The target is calmodulin.

Target sequence: MADQLTEEQIAEFKEAFSLFDKDGDGTITTKELGTVMRSLGQNPTEAELQDMINEVDADGNGTIDFPEFLTLMARKMKDTDTEEELIEAFKVFDRDGNGFISAAELRHVMTNLGEKLTDEEVDEMIREADVDGDGQINYEEFVKMMMAK

Starting binder sequence: SGVAKSFLRLLKVAVWVMVEYMREEASLEEVLEEFKREAREILRGSGREKIIRRQIRVLKILLKYFEEKGKDPRAVEILRELIRILEEMLKQ

Folding the sequences together gives this model.
């Protein structure tokens, strides 16, 4: 994980980490983890932050050293990169480029794939994939739902 | 109908094992066995051939995307394997 980071990335992460390492002892607090990560363009949820803290703070001392921070960043970035790549791949089904797949677009795509769907089948597929409940498929949210096994 | 629901369940499994492999969380062998196991369960019902054909076509579109992008060798690898598995299941 961390060994897949470029030297430029590591230097950027070190700079951000060092701003919060007030004592110069090579650590930041677990309370600062979210702030450091957000300064580097990440947006972890509170649940993700707690999981990260549990992973690296086994002693419960409330601190994170730089090697531990690098490991957390590498994992978060790979997870984010994978999510973004898959969302981009699903954009091939969004012919209008508006971020949503309508009933008409779903029928069109499936017909081009050689499958004729009844109105009921289209409605069912949209209902199953419609995370927002607005009658269309937000494919970004749909991809996120599929990844959350 | 049960066909649409089963198709989406199978797509979810395919995406999930793809992500697991792309994130290097499991070996290729592990993710393919998981996919086969889940696919067999989902495909016990009616509409098996239709579900498989629909799935193969969606995966081929995704595969073409990743092949043209050229940056995601694990995505290309897993998609080719999933398509091959489904093609084998279609012959059964």
């Amino acid at each position: 994980m961390a060994d897949q980071l470029t030297e430029e990335q590591i230097a950027e992460f070190k700079e951000a980490f060092s701003l919060f390492d007030k004592d110069g002892d090579g650590t930041i607090t677990t309370k600062e983890l979210g702030t450091v990560m957000r300064s580097l363009g990440q947006n972890p949820t509170e649940a993700e932050l707690q999981d990260m803290i549990n992973e690296v703070d086994a002693d419960g001392n409330g601190t994170i050293d730089f090697p531990e921070f690098l490991t957390l960043m590498a994992r978060k970035m790979k997870d984010t990169d994978t999510e973004e790549e898959l969302i981009e791949a699903f954009k091939v089904f969004d012919r209008d480029g508006n971020g949503f797949i309508s009933a008409a677009e779903l029928r069109h795509v499936m017909t081009n794939l050689g499958e004729k769907l009844t109105d009921e089948e289209v409605d069912e597929m949209i209902r199953e994939a419609d995370v927002d409940g607005d009658g269309q498929i937000n494919y970004e949210e749909f991809v996120k739902m599929m990844m959350a096994k | 109908s049960g066909v649409a629901k089963s198709f989406l369940r199978l797509l979810k499994v395919a995406v999930w094992v793809m992500v697991e492999y792309m994130r290097e969380e499991a070996s290729l062998e592990e993710v393919l066995e998981e996919f086969k196991r889940e696919a067999r369960e989902i495909l016990r019902g009616s509409g098996r051939e239709k579900i498989i054909r629909r799935q193969i076509r969606v995966l081929k579109i995704l595969l073409k995307y990743f092949e043209e992008k050229g940056k995601d060798p694990r995505a290309v690898e897993i998609l080719r394997e999933l398509i091959r598995i489904l093609e084998e299941m279609l012959k059964q």

All structures and binding effects described here are inferred by computation, not observed in experiments.

If Lys12→His and Arg54→Asp go into the starting binder, is the complex predicted to be more or less stable? Much less stable, and the mutant cannot be placed reliably on the target. Lys12 originally rests against calmodulin's Met146, while Arg54 forms a salt bridge with its Glu115. Aspartate would turn that attraction into repulsion, a plausible cause, although the two substitutions are not tested separately. Neither is kept.

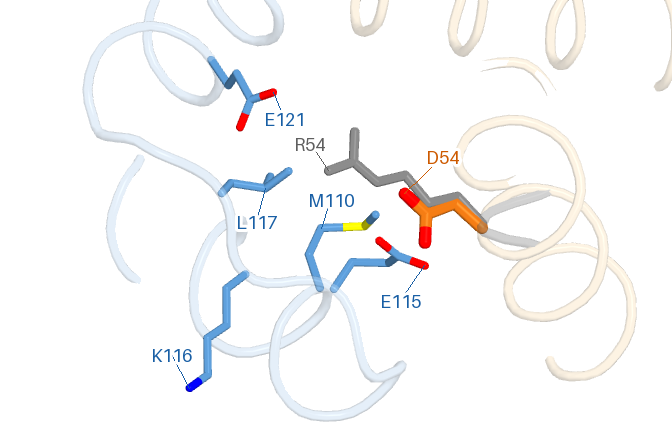
Arg54→Asp near calmodulin's Met110, Glu115 and Glu121, laid onto the earlier pose, with the old side chain gray, the new one orange and target residues blue. Each close-up shows one of several predicted models, with close polar atoms joined by dashes; the text counts only contacts that most of the models share.

Is a mutant with Ser1→Arg, Lys12→Val, Val15→Tyr and Glu38→Asp expected to bind worse? Yes, far worse, with no dependable binding arrangement. In the starting binder, Ser1 only grazes the target and Glu38 makes no lasting contact, but Lys12 meets calmodulin's Met146 and Val15 nestles against its Phe90 and Met146. Tyrosine may be too bulky for that spot, though any of the substitutions could contribute. All are dropped.

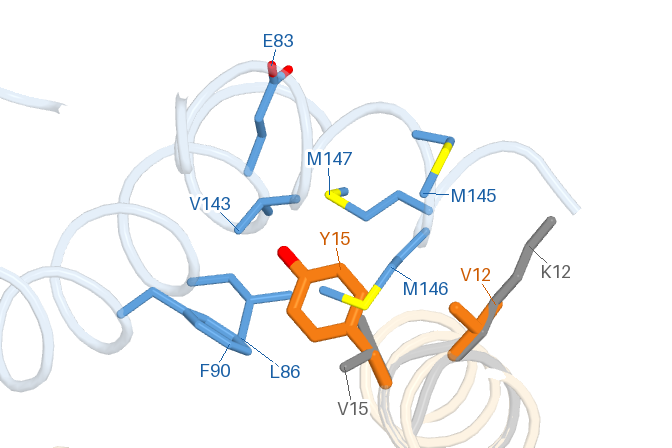
Val15→Tyr and Lys12→Val, laid onto the earlier pose near calmodulin's Phe90, Met145 and Met146.

How do Trp16→Arg and Arg23→Lys affect the predicted favourability of binding? It falls steeply, and the model finds no convincing complex. Trp16 had lain against calmodulin's Met147 and Lys149, where arginine would bring like charges together. Arg23 had touched the target's Thr82 and held Asp79 through a salt bridge and a backbone hydrogen bond. Lysine keeps the charge but has less reach and fewer hydrogen-bond donors. Either substitution could be responsible, and both are discarded.

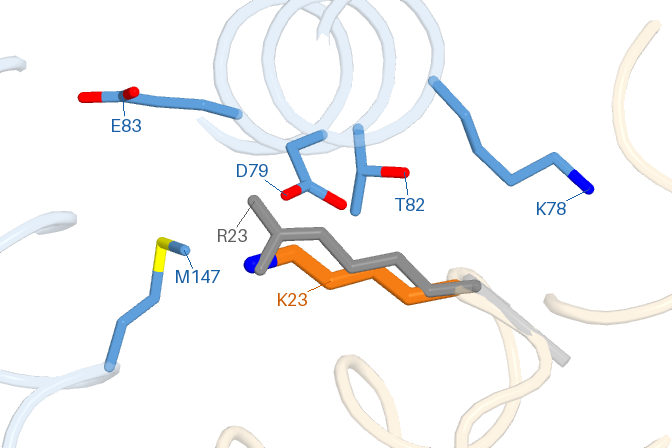
Arg23→Lys beside calmodulin's Asp79, Thr82 and Met147.

With Trp16→His and Ile61→Val, would the modelled complex be more or less stable? About equally stable. Histidine gives up the tryptophan's contacts and merely brushes calmodulin's Met146, while valine reaches the target's Phe93 and Leu113 just as isoleucine does. New contacts elsewhere, including a salt bridge from the binder's Arg57 to the target's Glu115, may compensate. Tryptophan seems dispensable in this combination, but the starting binder remains the best design so far.

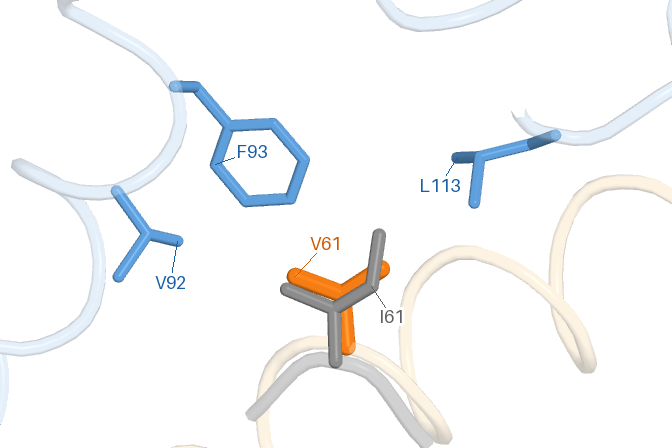
Ile61→Val beside calmodulin's Val92, Phe93 and Leu113.

Is the Ser6→Gly, Asp72→Asn mutant predicted to bind worse? No, about equally. Binder position 6 stays clear of the target with either residue. Asp72 sits near calmodulin's Glu85, another negative charge, and asparagine replaces that repulsion with a hydrogen bond. The benefit may be small, or offset by glycine's tendency to loosen a helix. Neither substitution is carried forward.

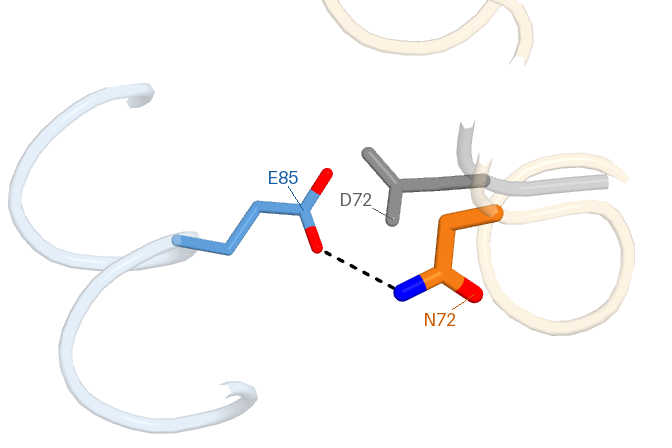
Asp72→Asn beside calmodulin's Glu85.

What do Gly2→Leu and Ala4→Gln do to the computed favourability of binding? It drops sharply, leaving the binder's position uncertain. Gly2 had only skimmed calmodulin's Glu124, and Ala4 had sat against its Met125. Both replacements are larger, so they may crowd the start of the binder's first helix where it meets the target. The starting sequence stays.

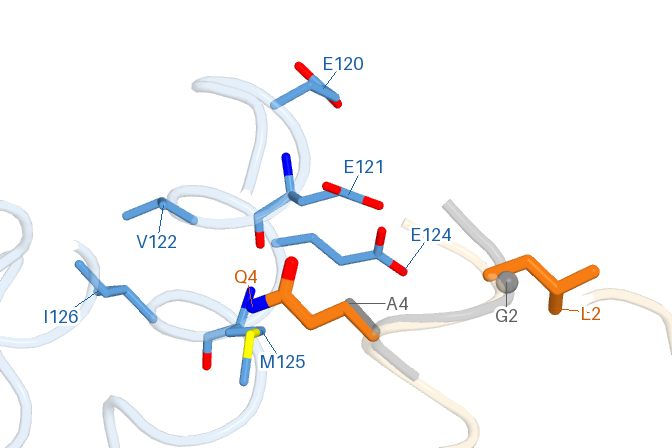
Ala4→Gln and Gly2→Leu, laid onto the earlier pose near calmodulin's Glu121, Glu124 and Met125.

If Val15→Gln alone goes into the binder, is the complex expected to be more or less stable? Far less stable, with no trustworthy fit to the target. Here the effect belongs to a single substitution. Valine offers a compact, nonpolar surface to calmodulin's Phe90 and Met146. Glutamine is longer and has an amide that needs hydrogen-bond partners, which this greasy patch probably cannot supply. Val15 is retained.

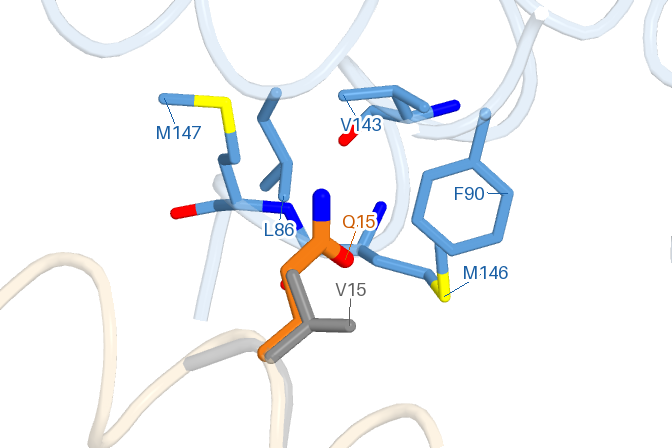
Val15→Gln, laid onto the earlier pose near calmodulin's Leu86, Phe90 and Met146.

Will the Arg23→Asp, Arg54→Val mutant bind worse in the model? Yes, worse, although it still settles onto the target. Asp23 makes a hydrogen bond to calmodulin's Thr82, but faces Asp79 with a like charge where arginine had a salt bridge. Val54 touches the target's Met110 and Glu115 but cannot form the old salt bridge to Glu115. The lost charge pairs probably outweigh the gains, and the mutant is set aside.

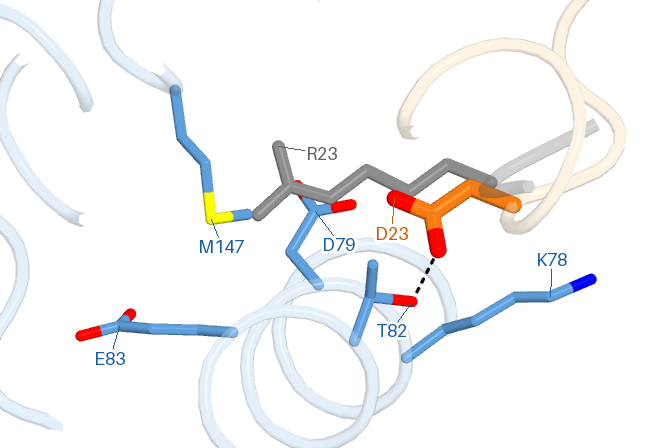
Arg23→Asp among calmodulin's Lys78, Asp79 and Thr82.

How is the predicted favourability of binding affected by Val19→Ala? It goes up. Alanine still touches calmodulin's Met147, as valine did. Elsewhere, the binder's Met22 reaches the target's Leu86 and its Lys69 pairs with the target's Glu85, while Arg23 loses its hydrogen bond to the backbone of calmodulin's Asp79. The smaller side chain may let the helix settle more closely, and alanine also suits helices better than valine. This mutant becomes the best design so far.

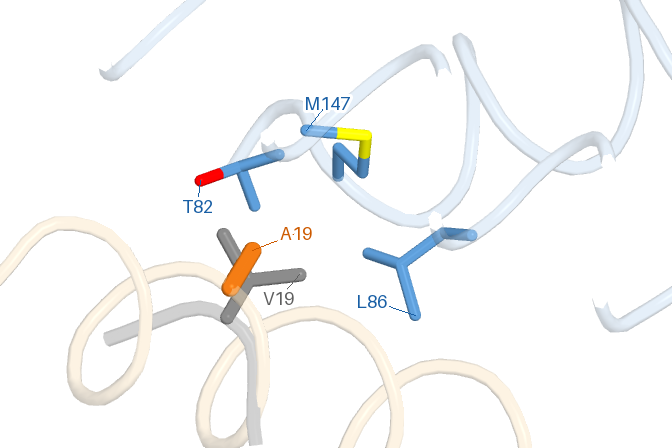
Val19→Ala beside calmodulin's Thr82, Leu86 and Met147.

If Arg54→Tyr and Arg57→Ala are added to that design, is the computed complex more or less stable? More stable. Tyr54 gives up the salt bridge to calmodulin's Glu115 but still touches it and Met110, spreads onto Leu117 and Met125, and forms a hydrogen bond with Glu121. Ala57 loses arginine's hydrogen bond to the backbone of the target's Leu113, yet stays against that residue and also meets Met110.

An aromatic ring with a hydroxyl plausibly suits this nonpolar patch with its acidic rim, covering more than valine could and avoiding aspartate's charge. The credit belongs to the pair, and both substitutions join Ala19 in the best design so far.

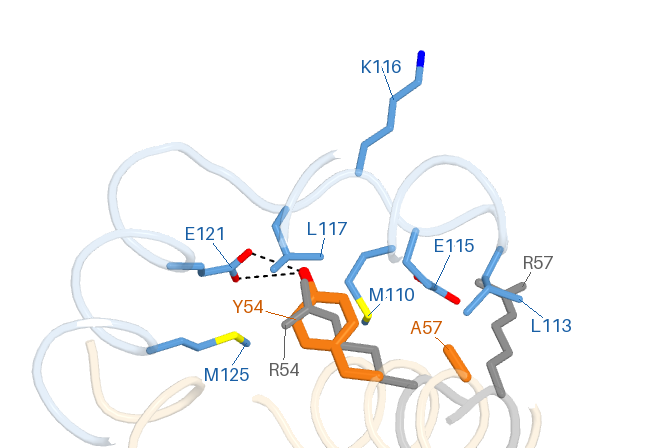
Arg54→Tyr and Arg57→Ala against calmodulin's Met110, Leu113, Leu117, Glu121 and Met125.

Is a mutant adding Ser1→Tyr, Lys12→Leu, Val15→Leu and Tyr65→Lys predicted to bind worse? Yes, much worse, and no reliable complex emerges. Every replaced residue had a role: Ser1 now hydrogen-bonded to calmodulin's Glu124, Lys12 touched its Met145 and Met146, Val15 met its Phe90 and Met146, and Tyr65 covered its Glu88, Ala89 and Val92. Leucine, like tyrosine and glutamine, may be too large at binder position 15, but the cause cannot be isolated. None is kept.

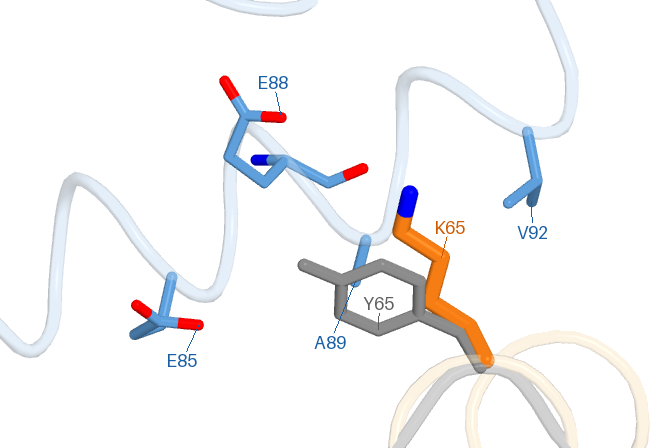
Tyr65→Lys, laid onto the earlier pose near calmodulin's Glu88, Ala89 and Val92.

How does the modelled favourability of binding respond to Tyr65→Phe and Lys69→Thr? It is essentially unchanged. Phenylalanine covers calmodulin's Glu88, Ala89 and Val92 just as tyrosine does, suggesting that the ring matters more than the hydroxyl. Threonine loses Lys69's salt bridge to the target's Glu85 with no apparent net cost. The best design so far keeps Tyr65 and Lys69.

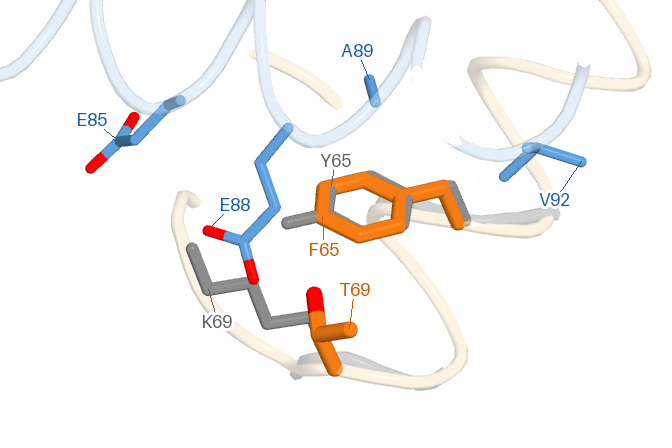
Tyr65→Phe and Lys69→Thr beside calmodulin's Glu85, Glu88, Ala89 and Val92.

With Gly2→Val, Ala4→Leu, Phe7→Met and Glu34→Asp, would the predicted complex be more or less stable? Much less stable. Val2, like glycine, makes no lasting contact. Leu4 adds calmodulin's Glu121 to alanine's contacts with Glu124 and Met125, while the binder's Tyr54 loses its hold on that same Glu121. Met7 only grazes the target's Met125, which phenylalanine had pressed against, and the shorter Asp34 loses a salt bridge to its Lys149. Crowding at binder position 4 would also fit the glutamine mutant, but these other losses may matter as much. All are dropped.

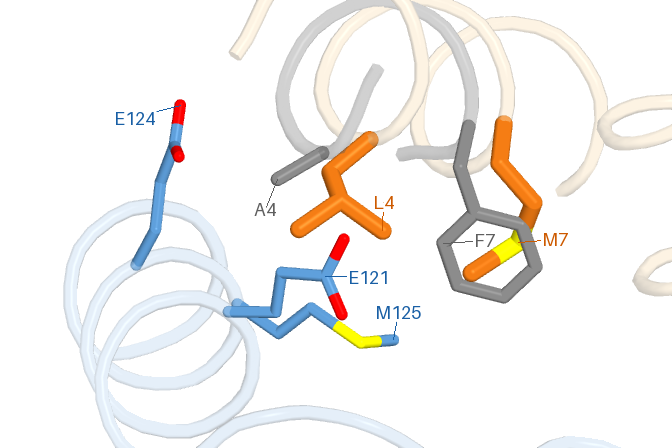
Ala4→Leu and Phe7→Met beside calmodulin's Glu121, Glu124 and Met125.

Is the mutant with Leu8→Ile, Lys12→His, Glu25→Tyr and Ile61→Val expected to bind worse? No, better. Ile8 keeps leucine's contacts with calmodulin's Met125, Glu128 and Phe142. His12 lets go of the target's Met145 but stays against Met146 and forms a hydrogen bond to its backbone. Where Glu25 had no stable partner, Tyr25 touches the target's Met1 and hydrogen-bonds to Asp79. Val61 loses calmodulin's Val109 but retains Val92, Phe93 and Leu113. Meanwhile, the binder's Arg23 trades its salt bridge to Asp79 for contact with the target's Met147.

The new hydrogen bonds may explain the gain, though no substitution is tested alone. Histidine's fit here also suggests that Asp54 was the trouble in the first mutant. All four substitutions enter the best design so far.

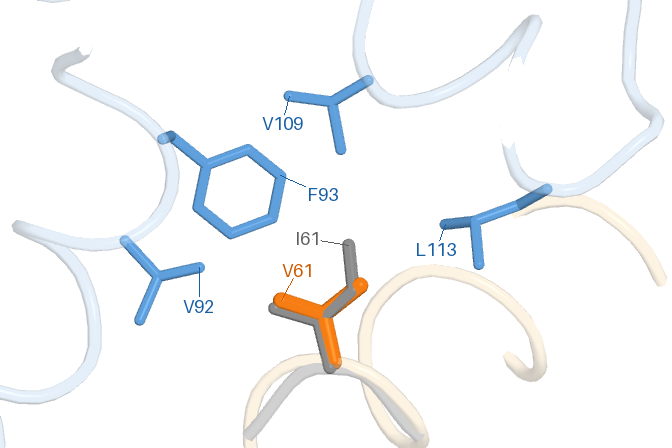
Ile61→Val among calmodulin's Val92, Phe93, Val109 and Leu113.

What does Tyr65→Glu do to the predicted favourability of binding? It falls a long way. The ring had covered calmodulin's Glu88, Ala89 and Val92, whereas glutamate finds no lasting partner. The binder shifts, losing its His12 hydrogen bond and the contacts of its Tyr25 with the target's Met1 and its Arg53 with the target's Glu115. Removing the ring and putting a negative charge near Glu88 probably both hurt, consistent with phenylalanine being tolerated. Tyr65 stays.

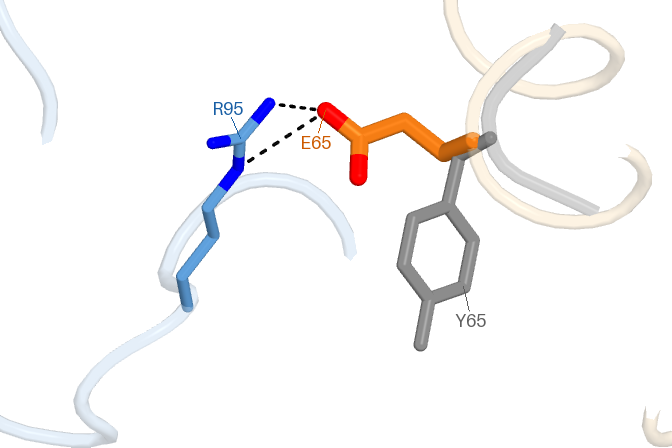
Tyr65→Glu with calmodulin's Arg95, showing the old binder laid onto the new pose.

If Met22→Lys and Arg53→His go into the binder, is the modelled complex more or less stable? Far less stable, and the binder has no well-defined place on the target. Met22 had rested on calmodulin's Thr82 and Leu86, where lysine might bury a charge. Arg53 had formed a salt bridge with the target's Glu115, which a shorter, mostly neutral histidine is unlikely to maintain. Either could account for the loss, and neither is kept.

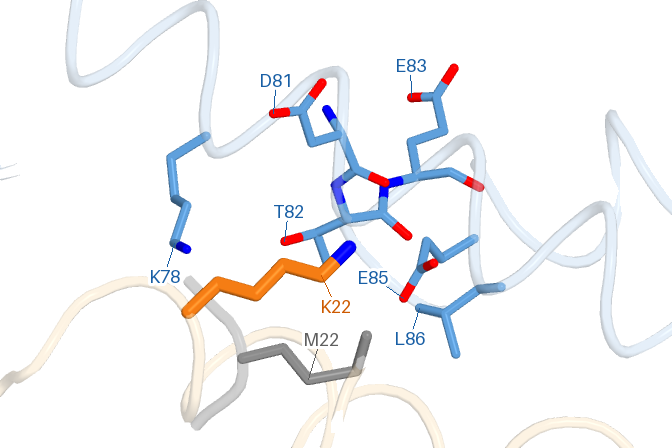
Met22→Lys, laid onto the earlier pose near calmodulin's Thr82, Glu85 and Leu86.

The best design overall carries Leu8→Ile, Lys12→His, Val19→Ala, Glu25→Tyr, Arg54→Tyr, Arg57→Ala and Ile61→Val. It is predicted to bind far better than the starting binder, with a confidently modelled interface.

Final binder sequence: SGVAKSFIRLLHVAVWVMAEYMREYASLEEVLEEFKREAREILRGSGREKIIRYQIAVLKVLLKYFEEKGKDPRAVEILRELIRILEEMLKQ

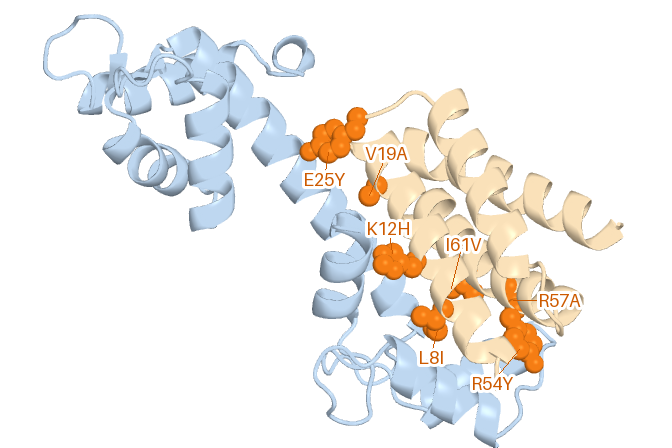
The final complex, with calmodulin pale blue, the binder pale orange and the side chains that differ from the start as orange spheres.

Against calmodulin, the predictions favour well-fitted nonpolar side chains on the binder's first and third helices. On the first, Ala4, Phe7, Ile8 and Leu11 cover the target's Met125 and Phe142, compact Val15 meets its Phe90 and Met146, small Ala19 meets its Met147, and Met22 meets its Leu86. On the third, Tyr54, Ala57, Val58, Val61 and Leu62 cover the surface formed by calmodulin's Phe90, Phe93, Met110, Leu113 and Leu117, and binder position 65 wants an aromatic ring over the target's Ala89 and Val92.

Around this core, the favoured design offers hydrogen bonds from His12, Tyr25 and Tyr54, and positive charges from Lys50 and Arg53 toward calmodulin's Glu121 and Glu115. The clearest things to avoid are glutamine at binder position 15 and glutamate at 65. Mutants with several substitutions also argue, less directly, against extra bulk at 2, 4 and 15, a charge at 22, and acidic side chains at 23 and 54, where they face the target's own negative charges.